# Designing a minibinder for a Chloroflexota acyl-CoA thioesterase

Target acyl-CoA thioesterase: MYSHESLIRVRYAETDAMGVVHHSSYIVWFELARTDWLEARGYSYAEFEATGYYLVVTEIGARYLRPARYGHDVIVRATLTEPRSRGLRYDYEVRHGGTQEVLITGFSRHILTDHQGNIRKFPAYMWETLQGPKET

Starting binder: GHAERQRRVEREALEIADDALRLLRDLASDSDASIFVYIRFFFDDNGNIAGVRITFQVDFRDDDDDPQIRERYVFEVDGDDREVSFDRSR

In silico complex, binder last:
């Protein structure tokens, strides 16, 4: 199972007037983390899409345990789970960088489409990226 | 194009949820509760987004010896109309 951790300094723009992170900010952090996950394996999201494919989000889930706040450093771990011929799932964990307390957990499910919206199987070169260990 | 519209609709769905999520956090502020947000996108035969459902679930675990969910509120947003309902169940 392959994971990647992204360090994020919470920005003021990501928070409400009380300094609490907006719900939508966490979903952006999930996207950042899976983008970093892919880049750690030698591919950018932009290059991936330029080859004629999209990973389209079909489901997002998030469980909010404790709020993140302005001034926190947080660590977002993205883990690829359930790779399938036409889709995949990422699991996410957001934790406080200092205390290591888990703040949010989540997941996203995706299908692979072409640029016309037709569902496609992962080509072999993408499948190798998703299956191969590329840690370090 | 289709991909641009899909990304925009996804972001709009998340933005619609922000006020509802803040309310749910206020409701849960004095208890050992967690909030689960679930977003599902629906697609037509051409692969275009035809709808979105946002489900909010508040799980209260203030049972003395049992961490099971005691109370669940379900809030859904469908289509262009904002409908808010709470469905309390055990």
């Amino acid at each position: 199972m392959y994971s990647h951790e992204s360090l994020i300094r919470v920005r003021y723009a990501e928070t409400d007037a009380m300094g609490v992170v907006h719900h939508s900010s966490y979903i952006v952090w999930f996207e950042l983390a899976r983008t970093d996950w892919l880049e750690a394996r030698g591919y950018s999201y932009a290059e991936f899409e330029a080859t004629g494919y999209y990973l389209v989000v079909t489901e997002i889930g998030a469980r909010y345990l404790r709020p993140a706040r302005y001034g926190h450093d947080v660590i977002v771990r993205a883990t690829l789970t359930e790779p399938r011929s036409r889709g995949l799932r990422y699991d996410y964990e957001v934790r406080h960088g200092g205390t290591q307390e888990v703040l949010i957990t989540g997941f996203s499910r995706h299908i692979l489409t072409d640029h016309q919206g037709n569902i496609r199987k992962f080509p072999a070169y993408m499948w190798e990226t998703l299956q191969g260990p590329k840690e370090t | 194009g289709h991909a641009e519209r899909q990304r925009r609709v996804e972001r709009e769905a998340l933005e619609i949820a922000d006020d509802a999520l803040r309310l749910l956090r206020d409701l849960a502020s004095d208890s050992d509760a967690s909030i689960f947000v679930y977003i599902r996108f629906f697609f037509d035969d051409n692969g275009n987004i035809a709808g979105v459902r946002i489900t909010f679930q508040v799980d209260f675990r203030d049972d003395d010896d049992d961490p099971q969910i005691r109370e669940r509120y379900v809030f859904e947003v469908d289509g262009d109309d904002r409908e808010v309902s709470f469905d309390r169940s055990r």

All structures and binding outcomes here are computed predictions, not assay results.

## The first strand and neighboring helix

Binder Ile35, in the first strand, pairs backbones with target Tyr64. Should I worry that I35A might wreck binding?

No, predicted binding holds, and the starting design remains the incumbent. Alanine keeps the pairing, which needs no particular side chain.

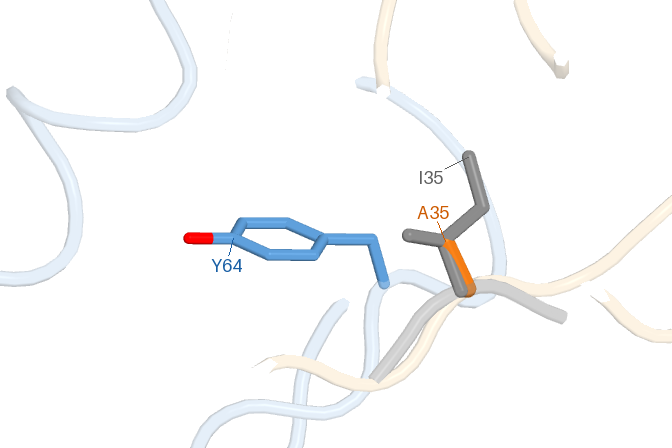
I35A beside target Tyr64, with the old side chain gray, the new one orange and target residues blue. Throughout, dashed lines are the polar contacts of just the one model drawn; the text counts only contacts that most of the models share.

The binder's helical Leu21 rests on target His23 and Tyr64, while its second-strand Asp59 forms a salt bridge with target Arg63. How does L21F+D59E rank against the incumbent?

They look equivalent in prediction, so the incumbent stays. Both replacements keep their partners, probably because each preserves the original chemistry.

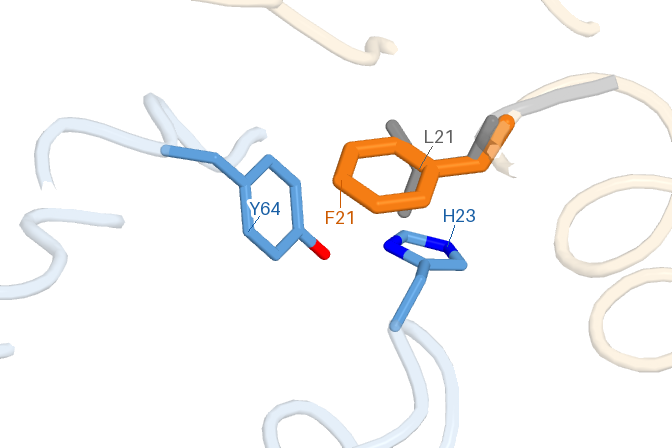
L21F with target His23 and Tyr64.

The binder's helical Asp18 hydrogen-bonds to target Ser24; its strand residue Val37 touches target His23 and Tyr64 and pairs backbones with Ala62. If the incumbent acquires D18E+V37L, which way would binding move?

Upward, by prediction, making this the new incumbent. The longer Glu18 lies against target His22 and His23 and hydrogen-bonds to His23 and the Ser24 backbone, while Leu37 keeps only the pairing. Extra reach may help, but neither mutation is tested alone.

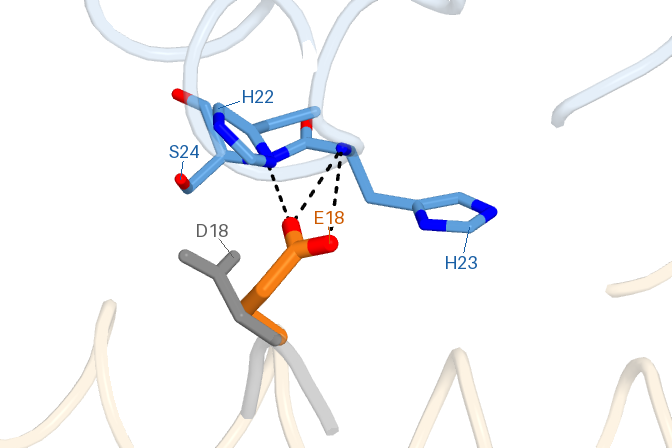
D18E with target His22, His23 and Ser24.

Could E18D+I35Q do damage, given binder Glu18's hold on target His22 through Ser24 and Ile35's pairing with Tyr64?

Apparently not: predicted binding is level, and the incumbent stands. Asp18 gives up His22 but still bonds to the target backbone, while Gln35 bonds to His23 and leans on Tyr64. Gains may offset losses.

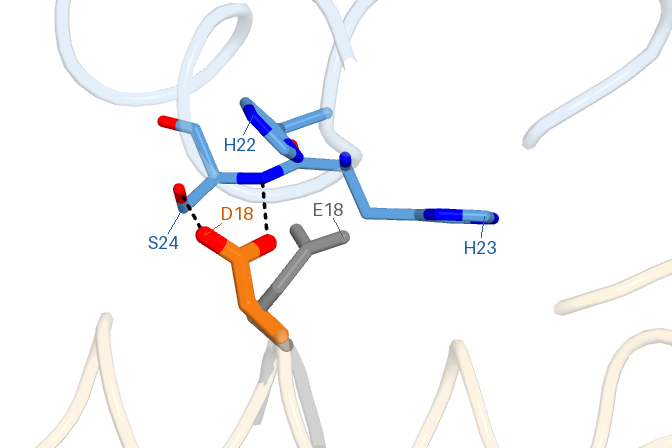
E18D with target His22, His23 and Ser24.

## The helix tip and mid-strand

Binder His2, at the helix tip, touches target Gln116. Is H2S or the incumbent expected to bind more strongly?

Neither, so the mutation is dropped. Ser2 has no lasting target contact, suggesting that this touch contributes little.

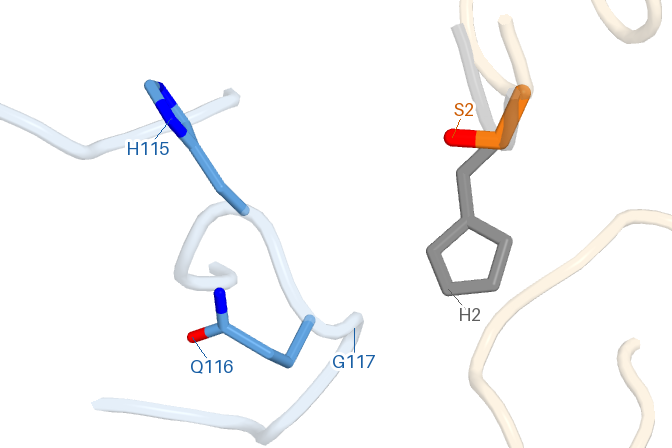
H2S near target His115, Gln116 and Gly117.

Binder Leu37's only steady target contact is its backbone pairing with Ala62. Where would L37S take binding?

Downward, the prediction says, and leucine stays. The pairing survives and binder Arg22 even gains a salt bridge with target Asp16, so contacts do not explain the loss. Small, polar serine may support the strand less well than a hydrophobic residue.

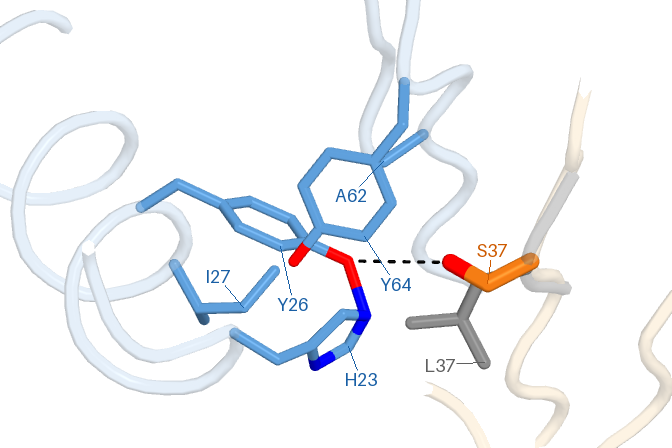
L37S among target His23, Tyr26, Ile27, Ala62 and Tyr64.

Binder Ala3, early in the helix, sits against target Tyr54. Is A3H cause for concern?

No, it should enhance binding, and it joins the incumbent. His3 still meets Tyr54, plausibly offering the aromatic ring more surface. Elsewhere, binder Arg7 gains a salt bridge with target Glu31, and binder Phe41 reaches Ile60.

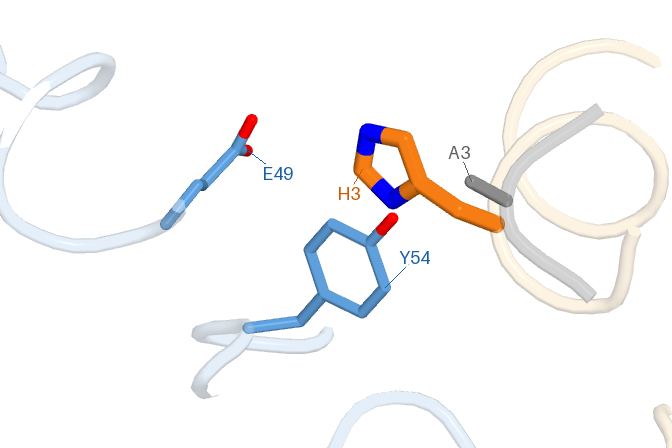
A3H with target Glu49 and Tyr54.

## Helix and strand together

Binder Glu18 grips target His23 and Ser24. Along the binder strand, Ser34 grazes target Arg63 through Leu65, Leu37 pairs with Ala62, and Phe41 covers Val57, Thr58 and Ile60. How does E18I+S34Q+L37R+F41R compare with the incumbent?

The incumbent is predicted to bind far more strongly. The variant finds no reliable docking position. Charges replacing hydrophobic strand residues and the loss of Glu18's hydrogen bonding are both plausible causes.

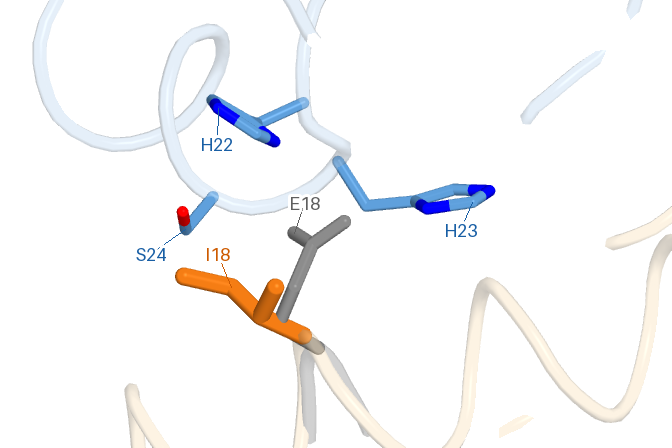
E18I overlaid on the earlier design's pose, with target His22, His23 and Ser24.

Suppose the incumbent takes E18Y+L21A+S34T+F36W, altering binder Glu18 and Leu21 at target His23, Ser34 near Leu65, and Phe36 across Gly61 through Arg63. Which way does binding go?

Sharply downward in prediction, so none is kept. Tyr18 engages only target His22, Ala21 loses Tyr64, and Trp36 touches only Arg63. Thr34 settles against Leu65, apparently too little to compensate.

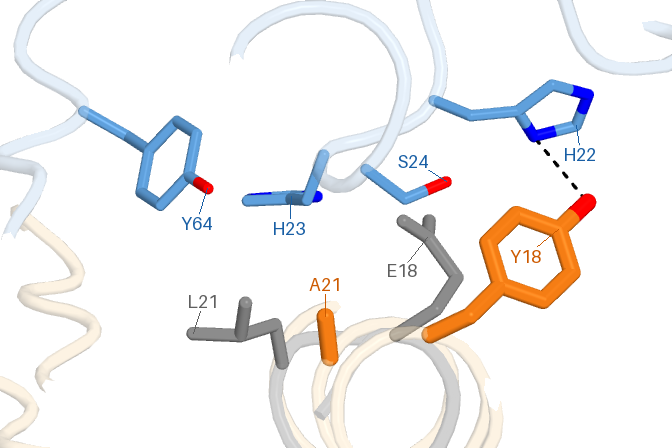
E18Y+L21A with target His22, His23, Ser24 and Tyr64.

Binder His3 touches target Tyr54, helical Leu14 touches Ile27, Glu18 bonds to His23, and Ile35 pairs with Tyr64. Should H3N+L14I+E18D+I35L worry me?

Yes, binding is predicted to worsen, and the incumbent holds. Asn3 adds a bond to target Glu49, Ile14 reaches Ser24, and Leu35 leans on Tyr64. However, Asp18 loses His22 and binder Arg7 loses its salt bridge, so the helix may sit less well.

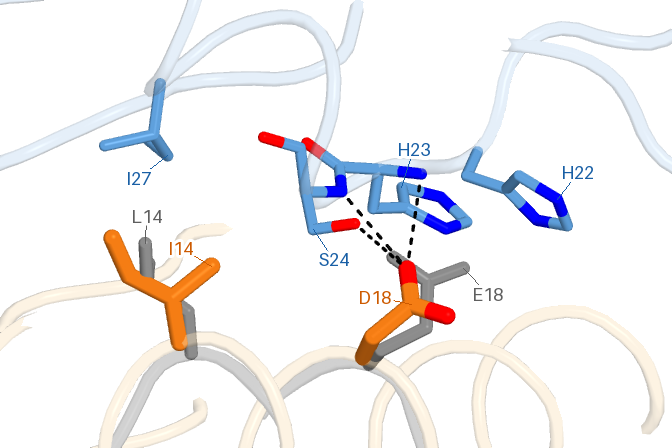
E18D+L14I with target His22, His23, Ser24 and Ile27.

H3K+L14F+E18L+S34Q replaces the binder's helix contacts with target Tyr54, Ile27 and His23, plus Ser34 near Leu65. Which is favored, variant or incumbent?

The incumbent, by a wide predicted margin. Lys3 leaves Tyr54, and Leu18 touches Ser24 without hydrogen bonding. Phe14 retains Ile27, while Gln34 only brushes the target. The helix probably loses its anchoring, though no single mutation can be blamed.

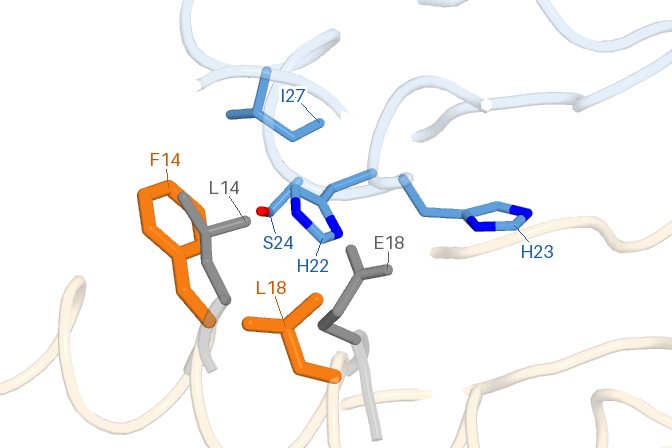
E18L+L14F with target His22, His23, Ser24 and Ile27.

Binder His3 meets target Tyr54, while strand residues Phe36, Leu37 and Phe43 meet Arg63, Ala62 and Val56 respectively. What would H3D+F36L+L37K+F43L do to binding?

Predicted binding falls steeply, with no dependable arrangement of the complex, and the variant is discarded. Lys37 is one suspect, since serine there already fares poorly, but losing the rings may also matter.

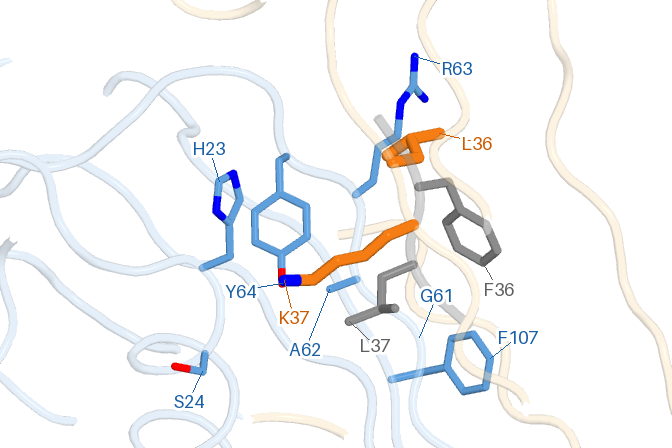
F36L+L37K overlaid on the earlier design's pose, near target His23, Ala62, Arg63 and Tyr64.

## Around the target's His23 and Arg63

The binder's helical Arg22 forms a salt bridge with target Asp16. Is R22T risky?

No, predicted binding is unchanged, as is the incumbent. Thr22 merely skims target His23, so the bridge seems dispensable, perhaps because water competes for its charges.

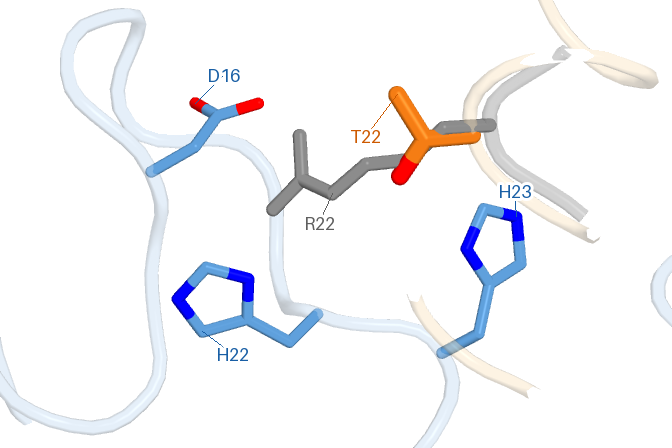
R22T with target Asp16, His22 and His23.

Binder Ser34 grazes target Arg63 through Leu65, and Ile35 pairs with Tyr64; Phe56 and Gln68, in the binder's second and third strands, have no steady target partners. Where does S34I+I35L+F56V+Q68T rank?

The variant is predicted to bind more strongly and becomes the incumbent. Ile34 nestles against target Arg63 and Leu65, Leu35 adds side-chain contact with Tyr64, and binder Leu37 reaches Ile27. Better hydrophobic coverage is a likely reason, although Val56 and Thr68, still without target contacts, could act through the fold.

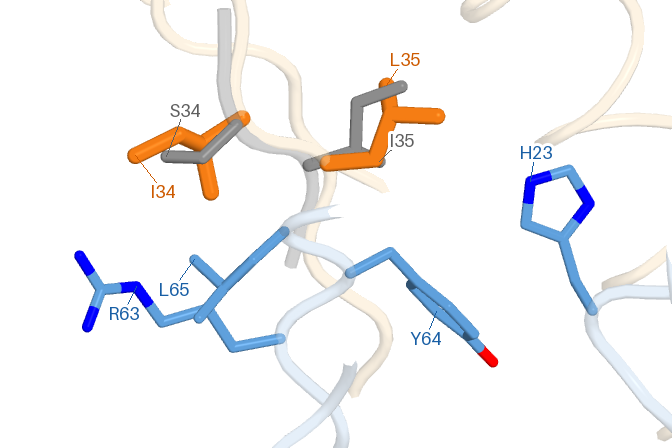
I35L+S34I with target His23, Arg63, Tyr64 and Leu65.

The binder's helical Asp26 has no lasting target contact, and Phe36 lies against target Arg63. Which direction would D26R+F36D move binding?

Probably nowhere: the prediction stays flat and the incumbent remains. Arg26 finds no partner, while Asp36 forms a salt bridge with Arg63. Arginine's flat, charged group can suit either a ring or an acid.

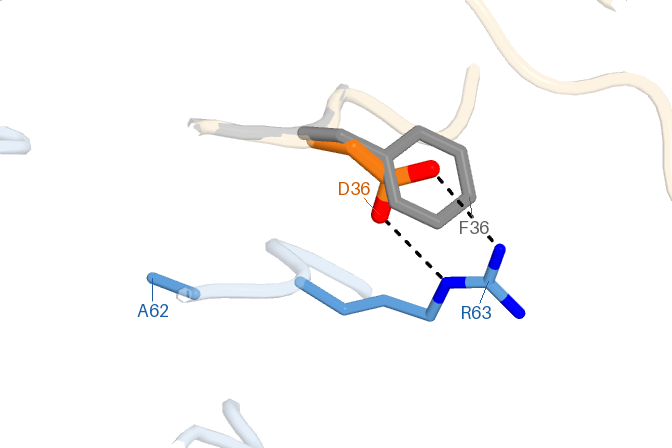
F36D with target Ala62 and Arg63.

Binder Leu14 touches target Ile27, Leu21 spans His23 and Tyr64, Leu35 meets Tyr64, and strand residue Arg40 brushes Thr58 and Glu59. Might L14F+L21I+L35V+R40T harm binding?

Yes, predicted binding drops a long way, and none is retained. Phe14 adds target Ile60, and Val35 and Thr40 keep their partners, but Ile21 loses Tyr64 and binder Leu37 loses Ile27. Altered side-chain shapes may spoil the fit despite the similar hydrophobicity.

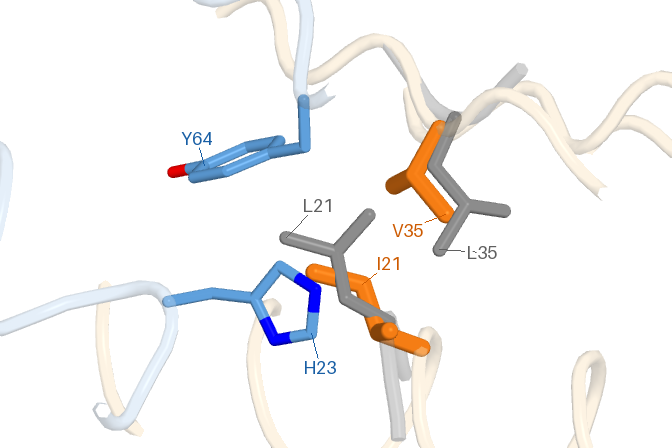
L35V+L21I with target His23 and Tyr64.

Binder His2 now only skirts target His115 through Gly117. Does H2V outrank the incumbent?

They are predicted to tie, so histidine stays. Val2 makes no steady contact, again suggesting that this position matters little.

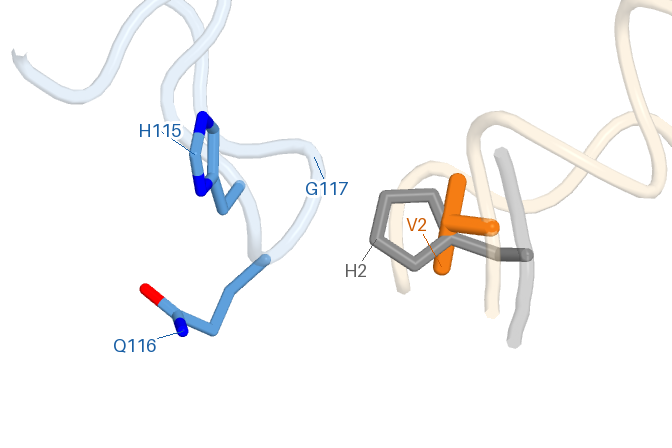
H2V near target His115, Gln116 and Gly117.

## What this target wants from a binder

The best design, from round 14, carries A3H+D18E+S34I+I35L+V37L+F56V+Q68T. Its interface is confidently modelled, and it is predicted to bind far better than the starting design.

Final binder: GHHERQRRVEREALEIAEDALRLLRDLASDSDAILFLYIRFFFDDNGNIAGVRITVQVDFRDDDDDPTIRERYVFEVDGDDREVSFDRSR

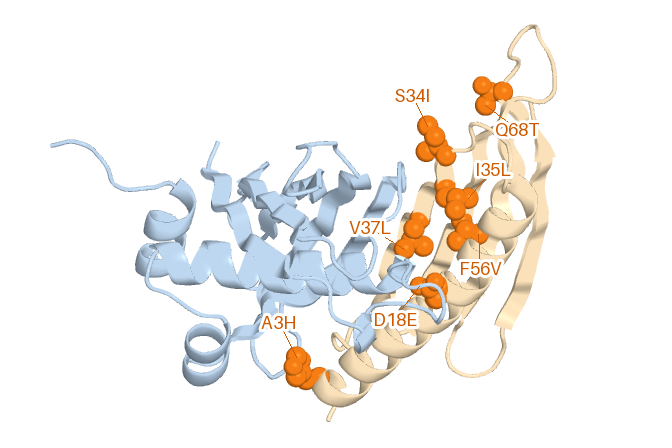
The final complex, with the target pale blue, the binder pale orange and side chains that differ from the start as orange spheres.

The predictions favor a binder strand whose residues 35, 37, 39 and 41 pair backbones with target Tyr64, Ala62, Ile60 and Thr58. Its side chains are mostly hydrophobic: Ile34 on target Leu65, Leu35 on Tyr64, Leu37 on Ile27, Phe41 on Val57 and Phe43 on Val56. Binder Tyr38 hydrogen-bonds to target Glu59, and position 36 accepts phenylalanine or aspartate opposite Arg63.

On the binder helix, they favor histidine at 3 against target Tyr54, leucine at 14 against Ile27, an acid at 18 bonding to the His23 and Ser24 backbone, and leucine or phenylalanine at 21 reaching Tyr64. Binder positions 2 and 22 appear tolerant.

The clearest thing to avoid is serine at binder position 37. Charges at 37 or 41, non-acidic residues at 18, and alanine or isoleucine at 21 also accompany large predicted losses, though only in combination with other mutations.